Client: The target is alpha-1-acid glycoprotein 2 from Archelosauria: MVLGCMVAVLNLLPLLRANPLHCDFQVPQIPDNTTGSKLLGKWFYVAGASQFPLDWLEMTLIDNGYLQVDPNEQGQELFINQHISAMDECLTSNSTYFEVTVDHVTLIKNVQNRRTVGKLMNSSSEDILLIQIEIQKEKNYTGLYLYARNRPPSKVHLNELRNHAECLGLSEDKIVYAPWKKDPCPKEETKPSSSEDQEPPAAVTASFQGSL

The starting design is a 76-residue minibinder: MVFEYLEALAKAPPTELEKKLAKKQIRHLKKRLKILQNDKDRDSPDIKEAIKIAKKYIKMLQKALKRHKEEIAKRQ

A model of the two together, with the target as the first chain:
């Protein structure tokens, strides 16, 4: 045993506590009074990973996509227009929103009597959203979705997704990366993916579109 | 949302671009199906359902491609 090994062991104690089995970095982001404004705008879909087999299967069918996050005039919720490109078609949904509470940011999607709930996870950069979704079936499954402000995503951000996925037992081959060099969803040609393609409450004032 | 779109697509003949994308999706679904069929927990209800869905959409896309090939053959 060399003296350098003893010093390395002492310096490694914090690293050993951060290994996949201790996964203490997997915590929700704690919001403050700037969180809502930092969430606004466009977020490109980068990748996903899921313990739930049907979600994992569905991810392989997605070519790319993005979220458009807009404020509620009342200020409590942030409306999300989800755009997904699949099979050269743009699918849209406006049934998703963020709720910002004192303790965490919750993503909620309501489609026909189904409620999907997720949390915005703490991450190393304001340029990404790491969203963890919980799915209750015969057992509890967890899914991860990574969005980014910019394309292409950095290696640092991709490594962060990988680290979170490893803590959920999801190896590299379970991560599905979206090919995103092309944006087949232009602003003017979105198509609804559900019967509830309604404009947000801010877009309700868009019946007065000239005043915005 | 994607699965519902795939059901609608299977009822119509694909365009040339959709044909190329359908072949890509069939390849991806077959790869996923193989992984699911070899999973140690393959008998669980959630994995069984995923296997069933993967087989369903592979068949639907293959039928759509077959109809497209038959339409081209009719044009001579």
């Amino acid at each position: 045993m060399v003296l350098g090994c003893m010093v390395a062991v002492l310096n490694l104690l914090p690293l050993l506590r951060a290994n996949p089995l201790h996964c203490d970095f997997q915590v929700p982001q704690i919001p403050d009074n700037t969180t809502g404004s930092k969430l606004l705008g466009k977020w490109f879909y980068v990748a996903g990973a899921s313990q739930f087999p049907l979600d994992w299967l569905e991810m392989t069918l997605i070519d790319n996509g993005y979220l458009q996050v807009d404020p509620n005039e009342q200020g409590q919720e942030l409306f999300i227009n989800q755009h997904i490109s699949a099979m050269d078609e743009c699918l849209t949904s406006n049934s998703t929103y963020f709720e910002v509470t004192v303790d965490h940011v919750t993503l909620i999607k309501n489609v026909q009597n189904r409620r999907t709930v997720g949390k915005l996870m703490n991450s190393s950069s304001e340029d990404i959203l790491l969203i963890q979704i919980e799915i209750q079936k015969e057992k509890n499954y967890t899914g991860l979705y990574l969005y980014a402000r910019n394309r292409p995503p950095s290696k640092v951000h991709l490594n962060e997704l990988r680290n979170h996925a490893e803590c959920l037992g999801l190896s590299e081959d379970k991560i599905v990366y979206a090919p995103w060099k092309k944006d087949p969803c232009p602003k003017e040609e979105t198509k609804p993916s559900s019967s509830e393609d309604q404009e947000p409450p801010a877009a309700v004032t868009a019946s007065f579109q000239g005043s915005l | 949302m994607v699965f519902e779109y795939l059901e609608a697509l299977a009822k119509a003949p694909p365009t040339e671009l959709e044909k190329k994308l359908a072949k890509k999706q069939i390849r991806h679904l077959k790869k996923r199906l193989k992984i699911l069929q070899n999973d140690k927990d393959r008998d669980s209800p959630d994995i069984k359902e995923a296997i069933k869905i993967a087989k369903k959409y592979i068949k639907m896309l293959q039928k759509a491609l077959k109809r497209h090939k038959e339409e081209i053959a009719k044009r001579q």

How does it sit on the target?

Consultant: All the structures and outcomes here are computed, not measured, so real binding may differ. Three binder helices cover a largely hydrophobic surface. In the first, Val2 and Phe3 meet the target helix around Glu58 and Leu61, while Tyr5 and Leu6 reach target Met87. In the second, Leu29, Arg32 and Leu36 lie along target Trp56, Leu57, Thr60 and Leu61. The third rests against target Pro53, Leu54 and Leu57. Each design is compared with the parent, meaning the best one so far.

Client: Does the design with p.Leu29Gln and p.Ile53His bind less or more avidly than the parent?

Consultant: Far less avidly, by prediction. In the parent, Leu29 touches target Leu57 and Leu61, and Ile53 touches target Leu54. The mutant cannot be placed reliably, so its contacts are unknown. Polar side chains probably suit these leucines poorly, but neither mutation can be blamed alone.

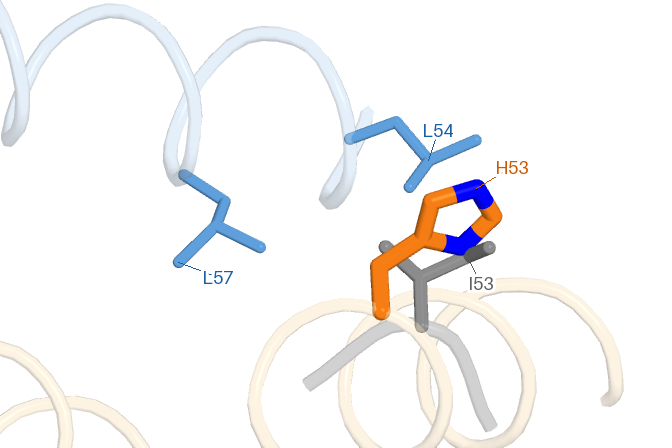
The p.Ile53His site near target Leu54 and Leu57, with the old side chain gray, the new one orange and target residues blue. Dashes in these pictures mark polar contacts in a single prediction; a bond that most other predictions lack is treated as absent in the text.

Client: Is p.Leu17Gly with p.Leu29His harmful or helpful?

Consultant: Harmful to predicted binding. Binder His29 only grazes target Leu57, Thr60 and Leu61, and in the binder's loop Gly17 loses a faint contact with target Asp88. Binder Val2 also loses its backbone hydrogen bond to target Glu58. Poorer packing, a more flexible loop or both could be responsible.

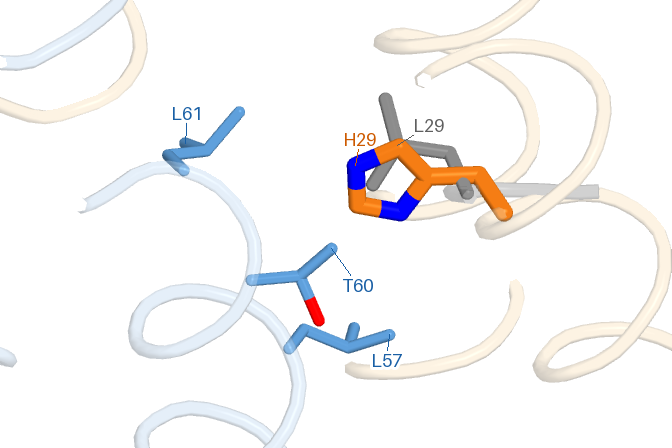
The p.Leu29His site with target Leu57, Thr60 and Leu61.

Client: What's the binding outcome of p.Phe3Leu?

Consultant: A predicted improvement, and this design becomes the parent. Binder Phe3 lies against target Leu54, Leu57, Glu58 and Leu61. Leu3 keeps only Leu54 and Glu58, but adds a backbone hydrogen bond to the latter. The binder shifts, bringing its Met1 onto target Thr92 and Ser93 and its Lys24 into a salt bridge with target Glu89. The smaller side chain may let the first helix settle better.

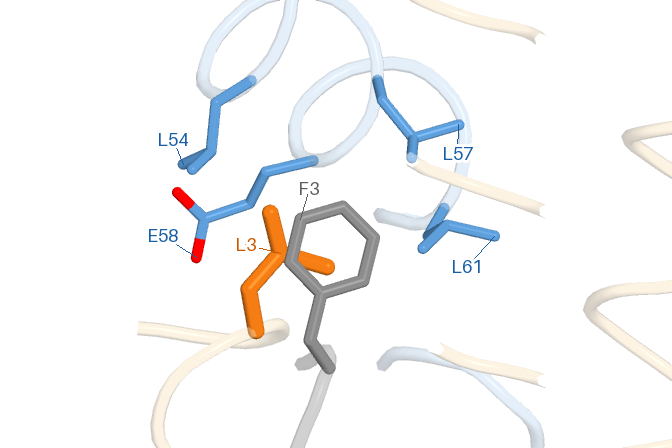
The p.Phe3Leu site with target Leu54, Leu57, Glu58 and Leu61.

Client: Is the p.Ile53Leu design going to bind worse?

Consultant: No, about equally in the prediction, so the parent stays. Binder Ile53 spans target Pro53, Leu54 and Leu57, whereas Leu53 meets only Leu54, with the binder docked differently. Keeping a similar hydrophobic side chain may be enough here.

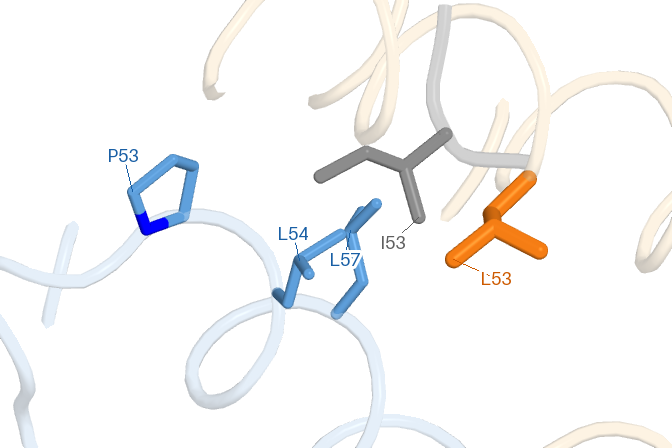
The p.Ile53Leu site with target Pro53, Leu54 and Leu57.

Client: If p.Ala50Phe were adopted, would it be worth keeping?

Consultant: No, predicted binding declines. Ala50, in the binder's third helix, sits against target Trp56. Phenylalanine reaches target Pro53 as well, but the binder moves and its Arg32 loses target Leu61. The ring may need more room than this spot offers.

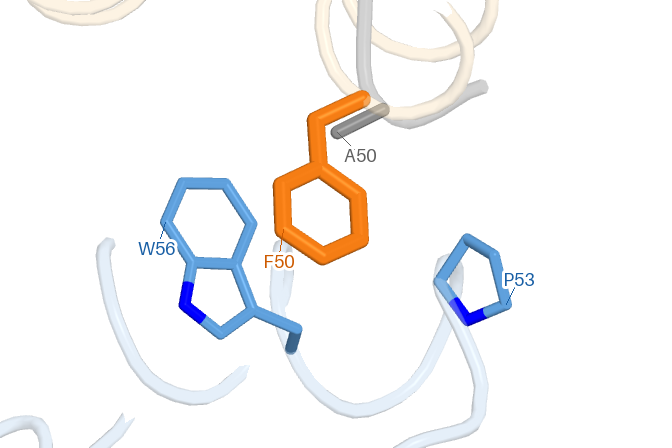
The p.Ala50Phe site with target Pro53 and Trp56.

Client: Would p.Ala54Glu make it bind less or more avidly?

Consultant: Much less avidly, as modelled. Binder Ala54 just brushes target Leu57. The glutamate presses against that leucine, the binder shifts, and its Leu3 loses the hydrogen bond to target Glu58. A larger, charged group is probably costly against a hydrophobic surface that cannot replace its surrounding water.

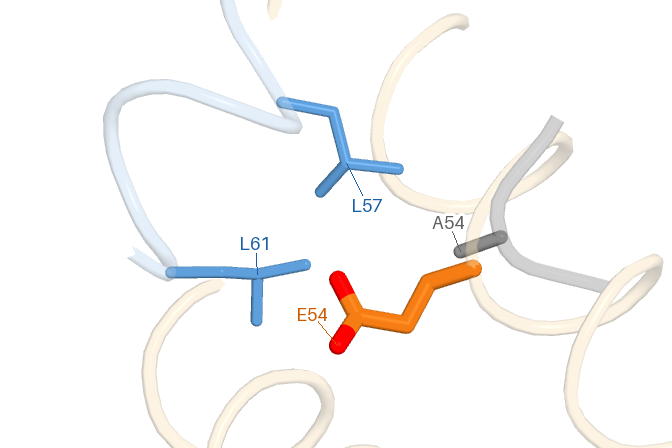
The p.Ala54Glu site with target Leu57 and Leu61.

Client: Does p.Glu49His help or harm?

Consultant: Neither, judging by the prediction, and the parent is retained. Binder Glu49 rests on target Pro53, while His49 skims target Leu54 in a different docking arrangement. That suggests the glutamate's charge is not essential.

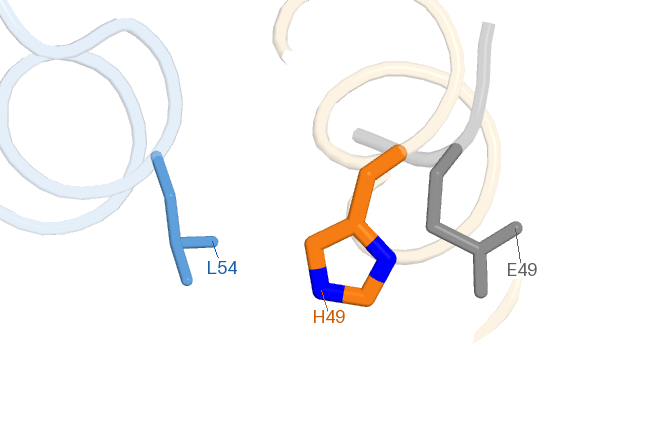
The p.Glu49His site with target Leu54, the old binder overlaid on the new pose.

Client: What does p.Leu17Glu do to binding?

Consultant: A reduction is predicted. Neither leucine nor glutamate makes a consistent target contact from this binder loop, so the contacts don't explain the result.

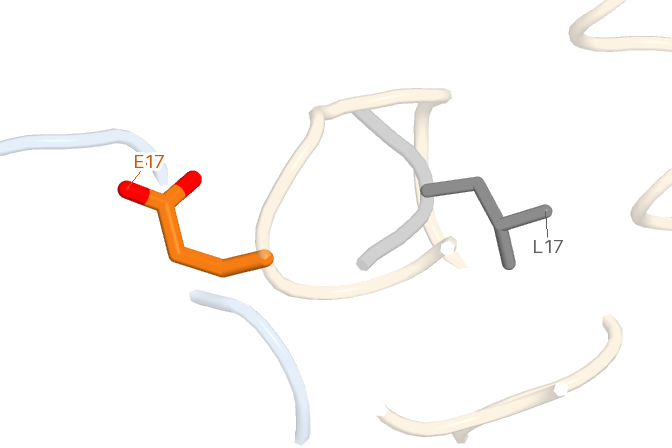
The p.Leu17Glu site, the old binder overlaid on the new pose, with no target residue near enough to draw.

Client: Will the design with p.Glu4Asn and p.Asp46Pro bind worse?

Consultant: No, it is expected to bind better, and both mutations carry forward. Binder Glu4 hardly reaches target Val111, whereas Asn4 lies against target Phe208 and Gln209 and hydrogen-bonds to the Gln209 backbone. In the binder's third helix, Asp46 forms a salt bridge with target Lys174, which Pro46 exchanges for a light touch on target Pro53. The asparagine's contacts are a plausible source of the gain, but the two effects aren't separated.

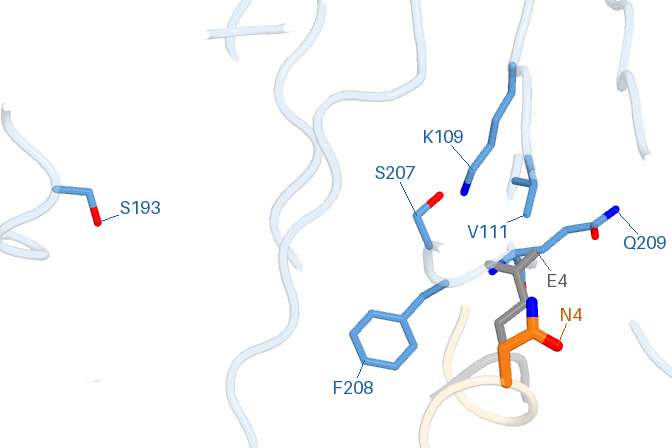
The p.Glu4Asn site with target residues including Val111, Phe208 and Gln209.

Client: Would p.Leu3Phe be worth adopting in this parent?

Consultant: No, computed binding falls sharply. Binder Leu3 contacts target Leu54 and Glu58, but the restored phenylalanine goes to target Gln82, Ile84 and Tyr145. The binder shifts, and its Met1 loses target Ile84, Leu91 and a hydrogen bond to Glu58. The ring seems to displace Met1, and leucine is now favored at position 3 in two backgrounds.

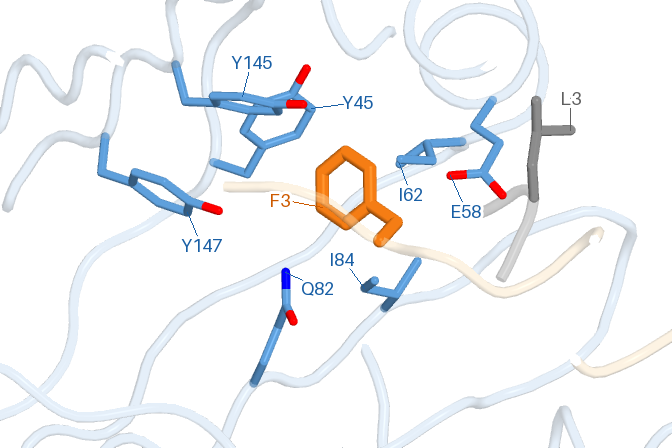
The p.Leu3Phe site with target residues including Glu58, Gln82, Ile84 and Tyr145, the old binder overlaid on the new pose.

Client: Does the p.Gln25Glu design bind less or more avidly than the parent?

Consultant: Far less avidly, the prediction says. Gln25, in the binder's second helix, touches target Met87 and hydrogen-bonds to its backbone. Glutamate keeps the touch, loses the bond and puts a negative charge near target Glu89. With the shape almost unchanged, repulsion and the missing amide donor are the likely causes.

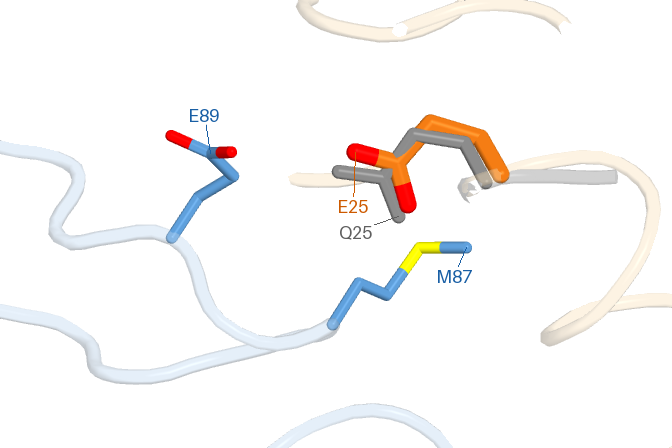
The p.Gln25Glu site with target Met87 and Glu89.

Client: Are p.Gln25Lys and p.Ile53Glu together harmful or helpful?

Consultant: Harmful, as computed. The binder docks differently, its Lys25 leaving target Met87 for a hydrogen bond to the backbone of target Leu61 and a salt bridge with target Asp63. Binder Glu53 keeps target Leu54 but loses Pro53 and Leu57. The new polar contacts apparently don't make up for the losses, though either mutation could be the cause.

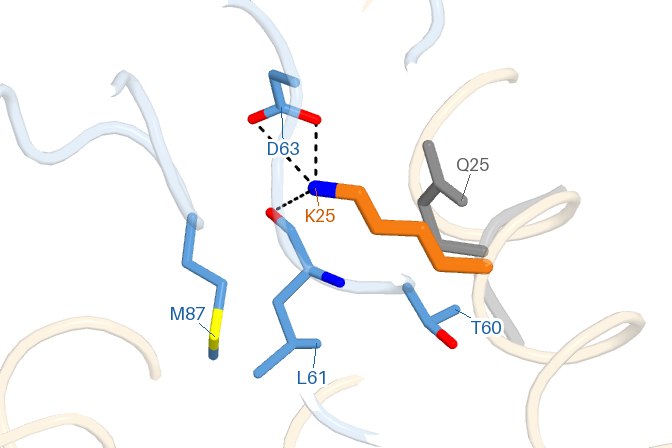
The p.Gln25Lys site with target Thr60, Leu61, Asp63 and Met87, the old binder overlaid on the new pose.

Client: What's the outcome of p.Met1His?

Consultant: A large reduction in predicted binding. Binder Met1 nestles among target Gln82, Ile84, Leu91, Thr92, Ser93, Phe208 and Gln209. Histidine keeps the backbone hydrogen bond to target Glu58, but of that group retains only Ile84, Leu91 and Phe208. Binder His28 also loses a hydrogen bond to target Asp88. Flexible, nonpolar methionine probably fills this site better than a rigid, polar ring.

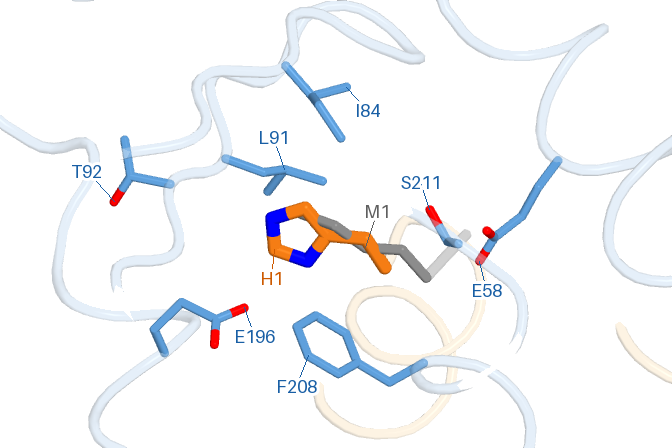
The p.Met1His site with target residues including Glu58, Ile84, Leu91 and Phe208.

Client: Is the p.Pro46Leu design going to bind worse?

Consultant: No, better according to the prediction, and it becomes the parent. Where binder Pro46 scarcely meets target Pro53, Leu46 lies against Pro53, Trp56 and Lys174. Binder Ile47 also gains target Lys174, and binder Leu29 gains target Leu61. Leucine's longer reach probably covers this patch more fully.

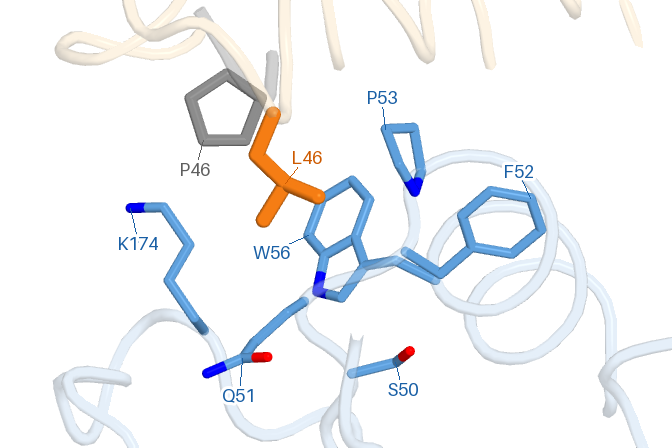
The p.Pro46Leu site with target residues including Pro53, Trp56 and Lys174.

Client: If p.Tyr5Phe and p.Leu36Val were adopted, would they be worth keeping?

Consultant: No, modelled binding declines steeply. Binder Tyr5 touches target Glu89, Leu91 and Pro200. Phe5, lacking the hydroxyl, keeps Leu91 but moves to target Glu58, Leu61, Ala86 and Met87. As the binder shifts, its Met1 loses target Ile84, Leu91 and the Glu58 hydrogen bond. Binder Val36 still touches target Trp56, as Leu36 does. Dislodging Met1 may explain the decline, but neither mutation is tested alone.

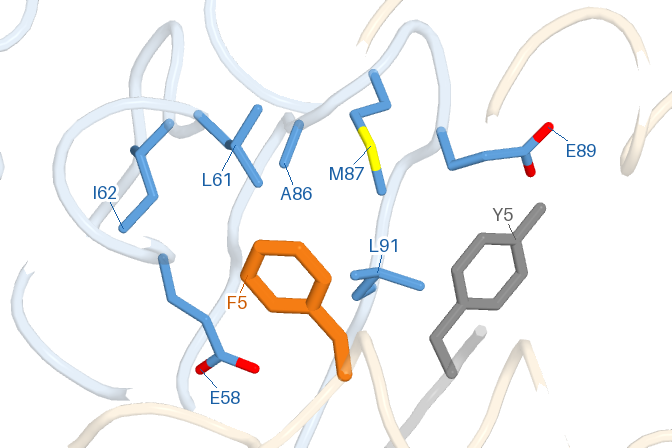
The p.Tyr5Phe site with target residues including Glu58, Leu61, Met87, Glu89 and Leu91.

Client: Which design is best overall?

Consultant: The one carrying p.Phe3Leu, p.Glu4Asn and p.Asp46Leu, the last reached by way of proline. It is predicted to bind far better than the start, with a confidently modelled interface. Its sequence is: MVLNYLEALAKAPPTELEKKLAKKQIRHLKKRLKILQNDKDRDSPLIKEAIKIAKKYIKMLQKALKRHKEEIAKRQ

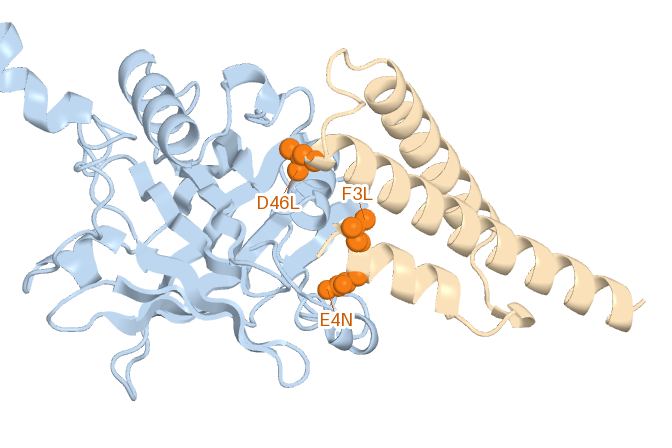
The final complex, with the target pale blue, the binder pale orange and the side chains that differ from the start as orange spheres.

Client: So what does this target want from a binder?

Consultant: The predictions favor a well-seated binder N-terminus, with methionine at position 1 against target Ile84 and Leu91, leucine at 3, and backbone hydrogen bonds from the first three residues to target Glu58. At binder position 25 they favor neutral glutamine, bonded to the backbone of target Met87. Along the target helix from Pro53 to Leu61, they favor leucine at binder position 46, small alanines at 50 and 54, and isoleucine or leucine at 53.

Support for binder Asn4, Tyr5, Leu29 and Leu36 comes only from paired mutations, and Asn4's contacts don't persist in the final model.

In the binder, the predictions argue against histidine at 1, phenylalanine at 3 or 50, and glutamate at 17, 25 or 54. They also warn against judging a mutation by its own added contacts, since it may unseat the rest of the interface.